The target is an acyl-CoA thioesterase from a Clostridiaceae bacterium, and the sequence may cover just one domain. The site spans a helix, a long strand and their neighbouring loops.

Target sequence: MGEQNDIPGVPDARDFSSERDHGAMVKKRSDSHTEHVQIVMYRHTNGSGRLFGGALLEMIDVVGAICARRHAENQVTTVAIDHLSFRAPAELNSTILLVSEIDSVGNTSMKVRVSTFVETLDGKREEINIAYLTYVALDDNNCPTRVPRLLEDLPGGEGSRT

Starting 76-residue minibinder: MKVIITFWVEEEHIEEVKKALKNFLKESGLEVEKIEVYKKDGDNYLSIEFYSDGSISISFLRALVEAVEDFMEERR

Predicted structure:
Amino acid sequence: MGEQNDIPGVPDARDFSSERDHGAMVKKRSDSHTEHVQIVMYRHTNGSGRLFGGALLEMIDVVGAICARRHAENQVTTVAIDHLSFRAPAELNSTILLVSEIDSVGNTSMKVRVSTFVETLDGKREEINIAYLTYVALDDNNCPTRVPRLLEDLPGGEGSRT
Amino acid sequence: MKVIITFWVEEEHIEEVKKALKNFLKESGLEVEKIEVYKKDGDNYLSIEFYSDGSISISFLRALVEAVEDFMEERR
């Protein structure tokens, strides 16, 4: 099933009321950019004094899902985590910043990059984790549904005119 | 689906962590595609790569990561 059962690109005029088909929409990558700031609390460390990778994974999935949901304008589900790199620990009471952005989109899927930084009190950031997650958008029947295209992927997309 | 996970690892734990990861994945029905140990800026890293033909849950990945962290936390 490689395509919709319709002519791609331009929806039929009679389908405008059903054209909440988000596949015809175009959105900028920046429209879904999502940041989350969290202080590492005792519960995140299980008494070890350092952020556990499992607790971080849950934060990553939430932030990534919000980014994907903002792009899709539908519910989403996580279907894969295909890259996860723990580069450095984060200590209790550290400020961490999770930043997510759409990396690429498929027909019904979105690949989201989530970067995690430790932010020092002077505002400098050091990257401690990178993850790539794939989400699929779901319609009201929990079936995969099309997602908007990225403006940055289109020929002649909105370039800066300054 | 290819999954790559990289851990900072104490030198004294590298071989035991490698074995534990292989056993964890094997018991979960997954086969290790590649394990790489390398040093960068004086620190040791272990990278493990495997394929899954099904979904891999967050709770599974959490258990894998926590097993590595628990193991390294307790040993000398």
């Amino acid at each position: 099933m490689g395509e919709q059962n319709d002519i791609p690109g331009v929806p039929d005029a009679r389908d405008f009321s059903s054209e909440r088909d988000h596949g015809a929409m175009v959105k900028k990558r920046s429209d879904s950019h999502t940041e989350h700031v969290q202080i590492v609390m005792y519960r995140h460390t299980n008494g070890s004094g350092r952020l556990f990778g499992g607790a971080l994974l849950e934060m990553i999935d939430v932030v990534g899902a919000i980014c994907a949901r903002r792009h899709a304008e539908n519910q989403v589900t996580t279907v894969a985590i295909d890259h996860l790199s723990f580069r450095a620990p984060a200590e209790l009471n550290s400020t961490i910043l999770l930043v997510s952005e759409i990396d690429s989109v498929g027909n019904t899927s979105m690949k989201v990059r989530v970067s995690t930084f430790v932010e020092t009190l002077d505002g400098k950031r050091e990257e401690i984790n990178i993850a790539y997650l794939t989400y699929v958008a779901l319609d009201d029947n929990n079936c995969p549904t099309r997602v908007p295209r990225l403006l940055e992927d289109l020929p002649g997309g909105e370039g800066s005119r300054t | 689906m290819k999954v790559i996970i990289t851990f900072w690892v104490e030198e004294e734990h590298i071989e035991e962590v490698k074995k534990a990861l292989k056993n964890f994945l094997k018991e979960s029905g997954l086969e290790v595609e590649k394990i790489e140990v390398y040093k960068k800026d004086g620190d040791n890293y272990l990278s493990i790569e495997f394929y899954s033909d099904g979904s891999i849950s967050i709770s599974f990945l959490r258990a894998l990561v926590e097993a590595v962290e628990d193991f390294m936390e307790e040993r000398r």

On the target, the helical part of the site runs from G53 to D61 and the strand from T78 to F86. Every structure here is a model, and every verdict on binding is a prediction from that model, not a measurement. All mutations were in the binder, each round building on the best design so far, called the baseline.

## Round 1: E66D

E66D was predicted to leave the stability of the complex essentially unchanged. Neither the start nor this variant, with a shorter acid in the binder's second helix, could be docked reliably, so there were no contacts to compare. The start remained the baseline.

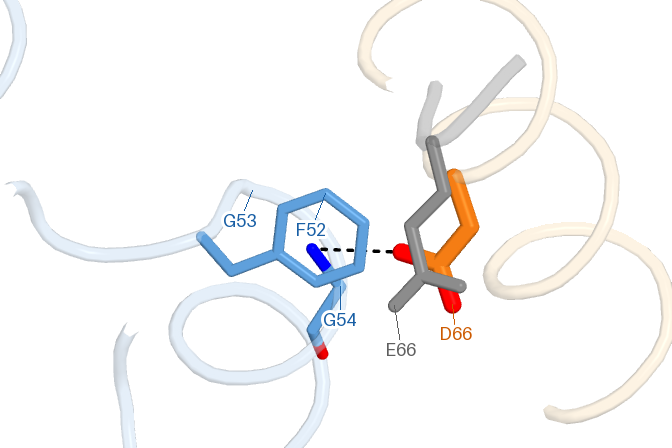
E66D near target F52, G53 and G54, with the old side chain gray, the new one orange and target residues blue. Each close-up shows one of several predicted models, with close polar atoms joined by dashes; the text goes by what most predictions agree on, which may be fewer bonds.

## Round 2: L61M

L61M was predicted to stabilize the complex greatly and became the baseline. The binder now took up a well-defined position, with M61 in its second helix resting against target L57, I81 and L84. Methionine is unbranched and flexible, so it may have fitted this hydrophobic patch more easily than leucine.

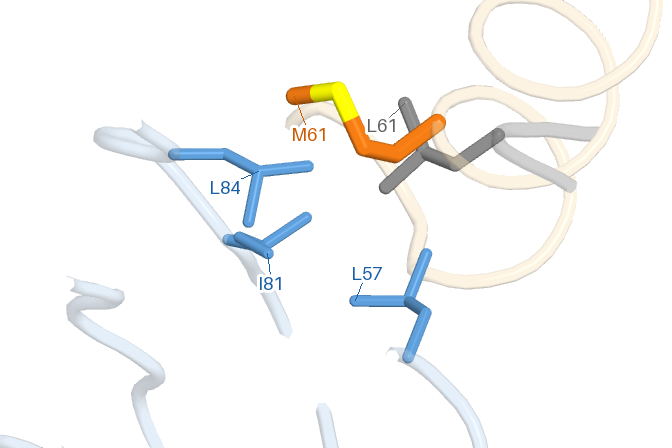
L61M with target L57, I81 and L84.

## Round 3: Y45V

With Y45V, the complex was predicted to be strongly destabilized. Y45, on the binder's third strand, had lain against target R87 and hydrogen bonded to its backbone. Valine, short and lacking a hydroxyl, made no lasting contact. A new hydrogen bond from binder T6 to target S85 evidently did not compensate.

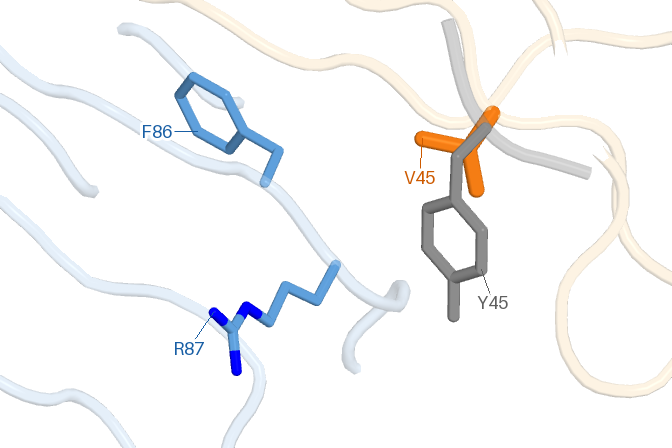
Y45V with target F86 and R87.

## Round 4: S55D and R62V

Together, S55D and R62V were predicted to destabilize the complex. In a binder loop, S55 had grazed target V79 and A80, whereas aspartate packed on V79. In the helix, valine kept contact with target G54 and added L57, but gave up the arginine's salt bridge to target E58. Binder E10 also lost its bridge to target R50. Lost charge pairing may have mattered, though neither mutation was tested alone.

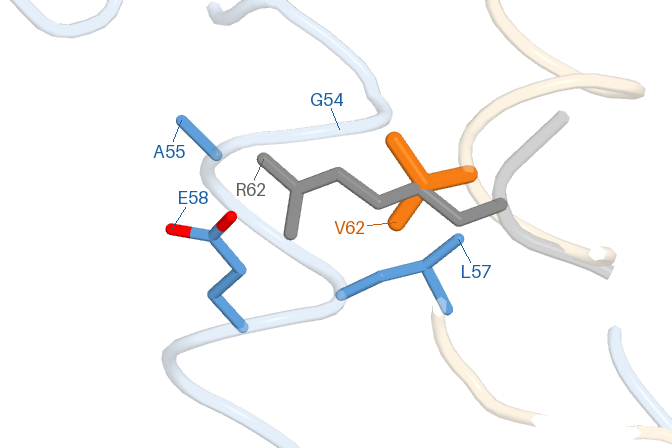
R62V with target G54, A55, L57 and E58.

## Round 5: Y45E

Y45E was predicted to destabilize the complex. An acid beside target R87 looks attractive on paper, but glutamate only brushed it, losing the tyrosine's packing and backbone hydrogen bond. The bridge from binder E10 to target R50 disappeared too.

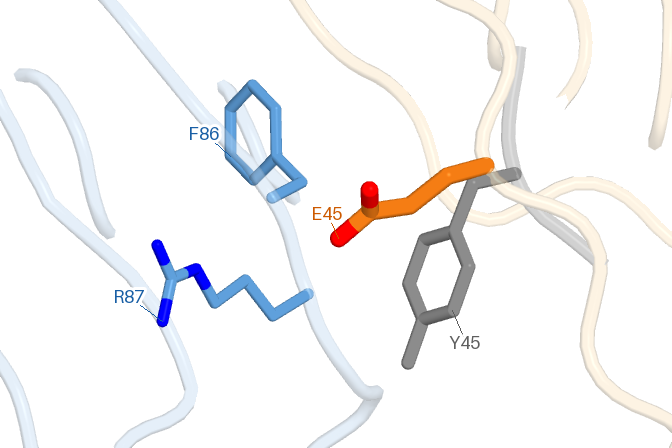
Y45E with target F86 and R87.

## Round 6: E69Y

For E69Y, the prediction was a large destabilization. E69, in the binder's second helix, had touched target F52 and hydrogen bonded to the backbone of G53. Tyrosine lost that bond but packed against both F52 and F86, while binder E66 shifted from target F52 to G54. That exchange does not readily explain so large a drop.

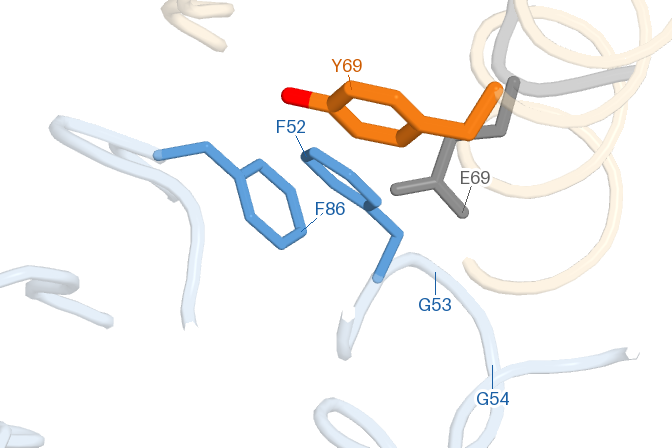
E69Y with target F52, G53, G54 and F86.

## Round 7: M61Q

M61Q was predicted to destabilize the complex severely. The packing against target L57, I81 and L84 gave way to a model with no dependable placement. Glutamine is about as long as methionine, so its polar amide was the likely problem in this greasy patch.

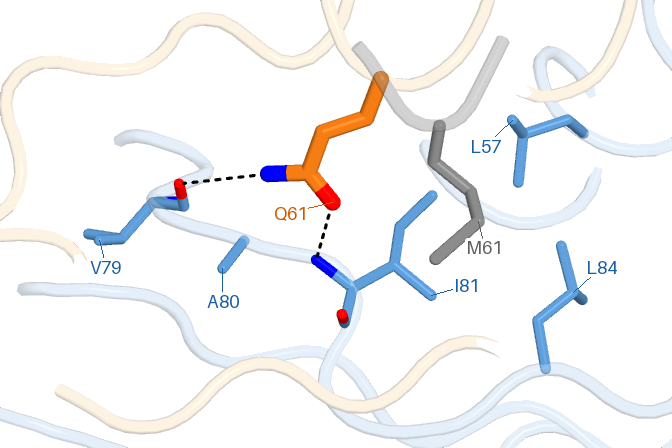
M61Q with target L57, V79, A80, I81 and L84.

## Round 8: I58T

A large predicted destabilization followed I58T. I58, in the binder's second helix, had packed on target L57, D61 and I81. Threonine gained a hydrogen bond to target D61 but no longer reached L57, suggesting that hydrophobic bulk was worth more here than a polar bond.

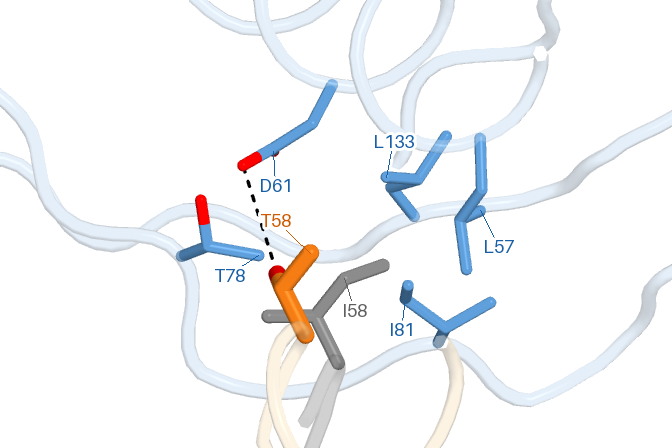
I58T with target L57, D61, T78, I81 and L133.

## Round 9: T6E and E69D

T6E and E69D were jointly predicted to stabilize the complex, and both entered the baseline. Position 6, on the binder's first strand, kept its backbone pairing with target L84 and F86, and glutamate added a hydrogen bond to S85. D69 retained the contacts with target F52 and G53 and also bonded to the backbone of G54. Either new bond could have helped.

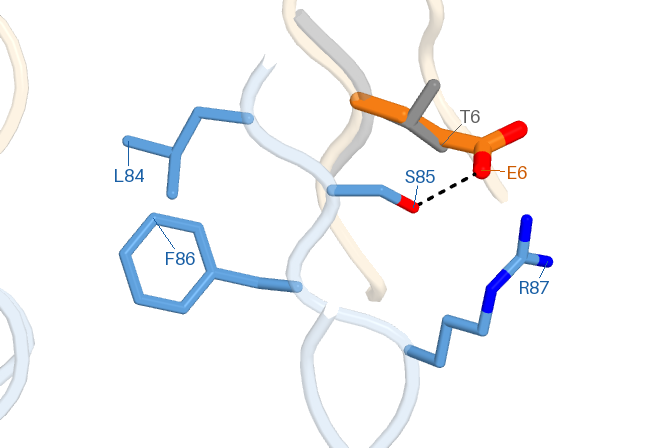
T6E with target L84, S85, F86 and R87.

## Round 10: V3T and E6K

The combination of V3T and E6K was predicted to destabilize the complex sharply. On the binder's first strand, T3 touched target D82 just as valine had. K6 preserved the backbone pairing but lost the hydrogen bond to target S85 and put a positive charge near R87. That makes lysine the likelier culprit, without clearing V3T.

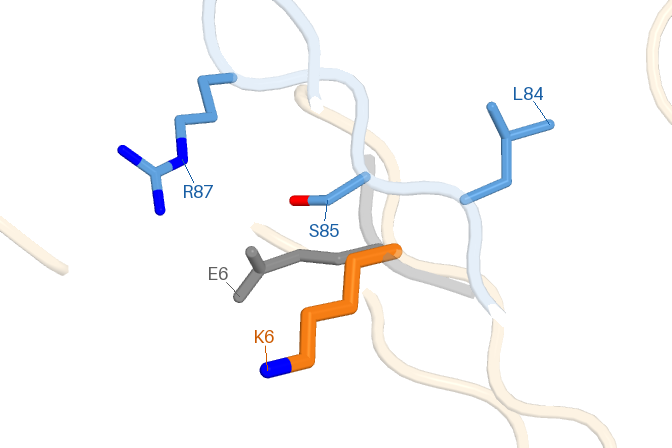
E6K with target L84, S85 and R87.

## Round 11: E6H

E6H was predicted to leave the complex far less stable. Histidine kept the backbone pairing but not the bond to target S85. Binder W8 also came off target R87, and binder E73 off target S48. This single mutation showed that glutamate's side chain mattered, perhaps through that bond and its charge.

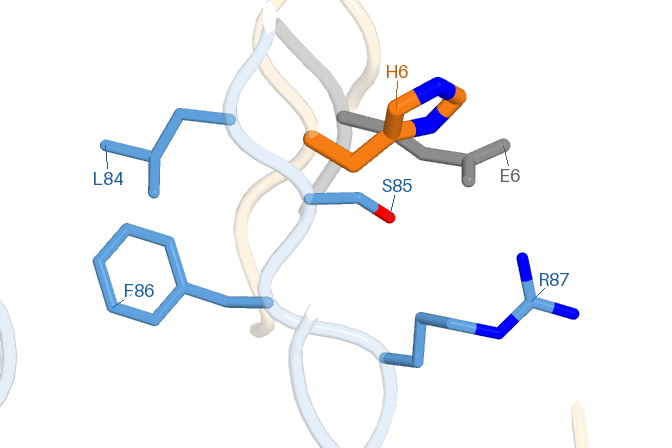
E6H with target L84, S85, F86 and R87.

## Round 12: I5V

I5V was predicted to stabilize the complex and was carried forward. Both residues, on the binder's first strand, only skimmed target L84, and binder E73 lost its hydrogen bond to target S48. These contacts do not explain the gain.

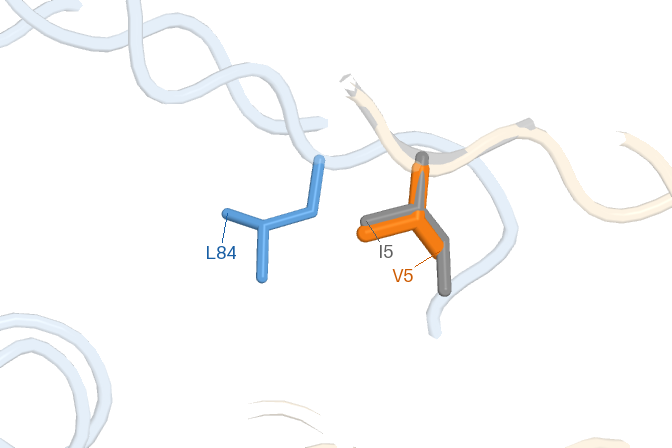
I5V with target L84.

## Round 13: V3D and E6Y

Pairing V3D with E6Y was predicted to destabilize the complex heavily, and no reliable docking remained. Aspartate put an acid where V3 had touched target D82. Tyrosine replaced a glutamate that, in this baseline, both bonded to target S85 and formed a salt bridge with R87. Either mutation could have disrupted the strand pairing.

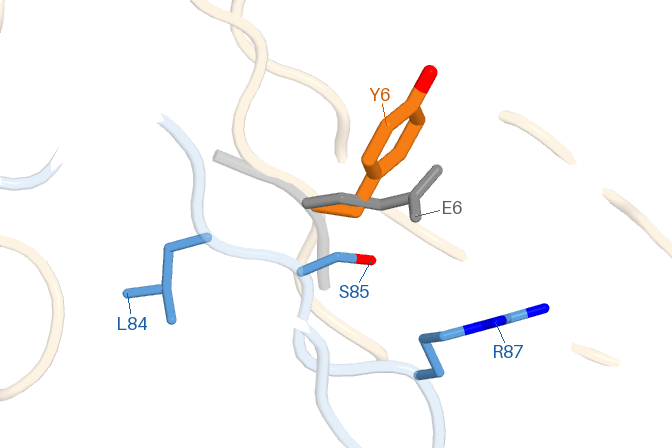
E6Y with target L84, S85 and R87.

## Round 14: R76S

R76S made no appreciable difference to predicted stability and was not kept. Neither residue at the binder's C-terminus made persistent contact with the target.

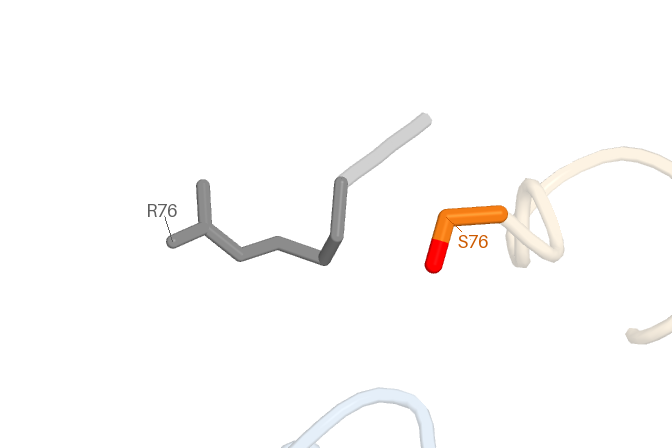
R76S, with the old binder laid onto the new pose and no target residue close enough to draw.

## Round 15: Y45D and S55M

The complex was predicted to be destabilized by Y45D with S55M. D45 lost the tyrosine's hold on target R87, while M55 turned glancing contact with target V79 and A80 into packing. Binder K40 also moved away from the like-charged R87. Earlier results at position 45 point to the missing tyrosine, though S55M was not isolated.

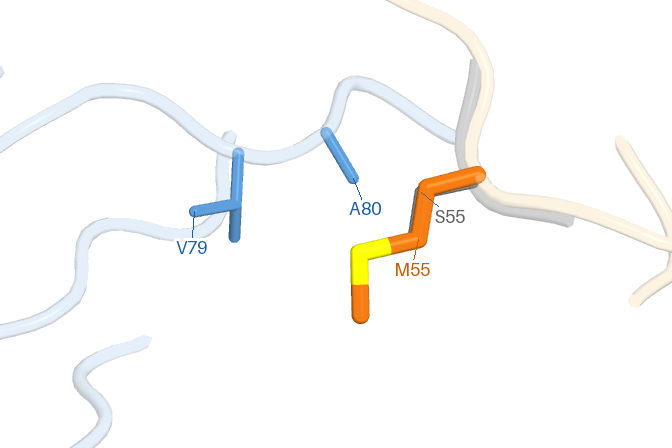
S55M with target V79 and A80.

## Round 16: D43Y and D69W

D43Y plus D69W was predicted to stabilize the complex, giving a new baseline. On the binder's third strand, D43 had made no sustained contact, whereas tyrosine reached target A88 and P89. W69 traded backbone hydrogen bonds for packing against target F52, G53 and F86. Binder W8 gained contact with F86, while E10 lost its bridge to target R50.

Broader nonpolar contact plausibly helped, but the credit cannot be divided. Tyrosine at 69 had fared badly in round 6, so an aromatic ring there was no guarantee.

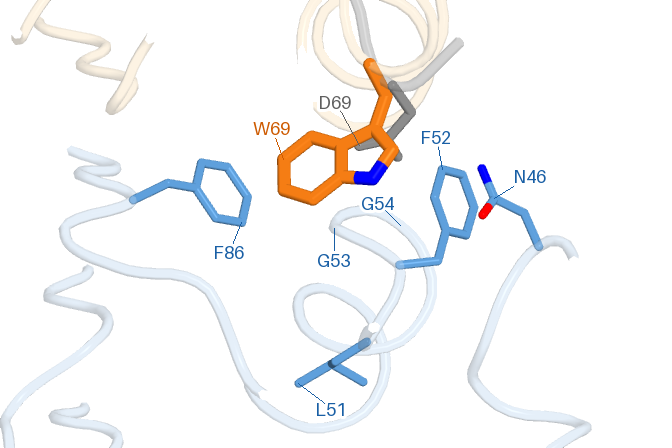
D69W with target N46, L51, F52, G53, G54 and F86.

## Round 17: Y45E

On the updated baseline, Y45E was predicted to destabilize the complex. Glutamate gave up target R87 and merely skirted S85. Binder Y43 also lost target A88, and binder I58 lost target L133. The new tyrosine nearby evidently could not stand in for Y45.

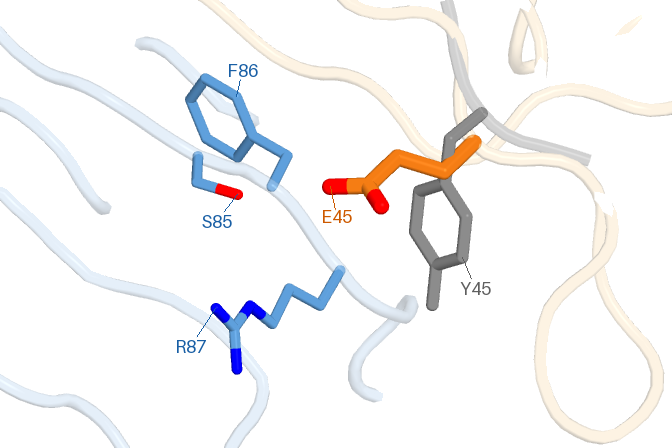
Y45E with target S85, F86 and R87.

## Round 18: E66R

Predicted stability stayed about level with E66R, which was not adopted. Both side chains leaned on target F52 from the binder's helix, suggesting that charge mattered little there. Binder S55 and I58 lost contact with target A80 and L133, respectively, at no clear cost.

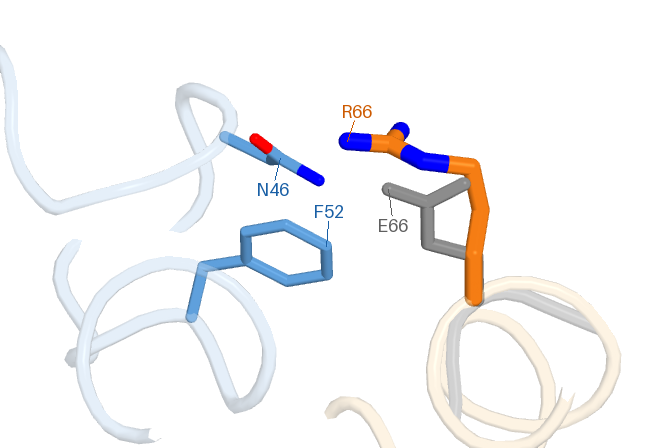
E66R with target N46 and F52.

## What this target wants

The best design came from round 16 and carried I5V, T6E, D43Y, L61M and E69W relative to the start. It had a confidently modelled interface and was predicted to form a far more stable complex.

Final sequence: MKVIVEFWVEEEHIEEVKKALKNFLKESGLEVEKIEVYKKDGYNYLSIEFYSDGSISISFMRALVEAVWDFMEERR

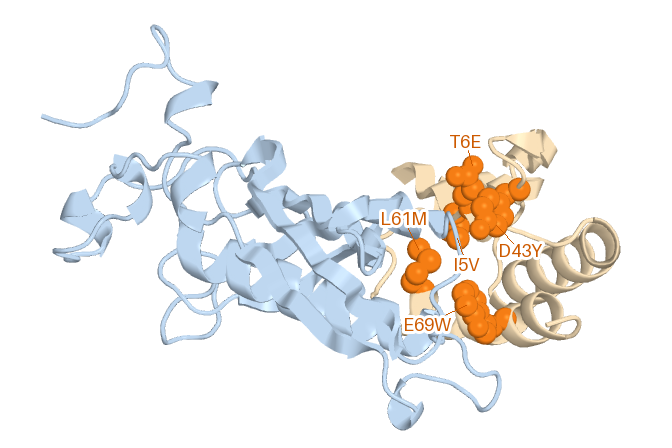
The final complex, with the target pale blue, the binder pale orange and side chains that differ from the start as orange spheres.

The predictions favored a binder strand paired with the target's strand, using the backbones of binder I4, E6 and W8 against target D82, L84 and F86. Position 6 did best as glutamate, reaching target S85 and R87, and valine was preferred to isoleucine at 5. Around target R87 to P89, the models favored aromatic cover from binder W8, Y43 and especially Y45, which outperformed every replacement tried.

On the binder's helix, they favored flexible, nonpolar methionine at 61 against target L57, I81 and L84, supported by hydrophobic I58. W69 covered target F52 and F86, although its benefit was seen only together with Y43. Positions 66 and 76 tolerated the changes tried.

The predictions argued against polar replacements at binder positions 58 and 61, valine or acids at 45, tyrosine at 69, and giving up the glutamate at 6.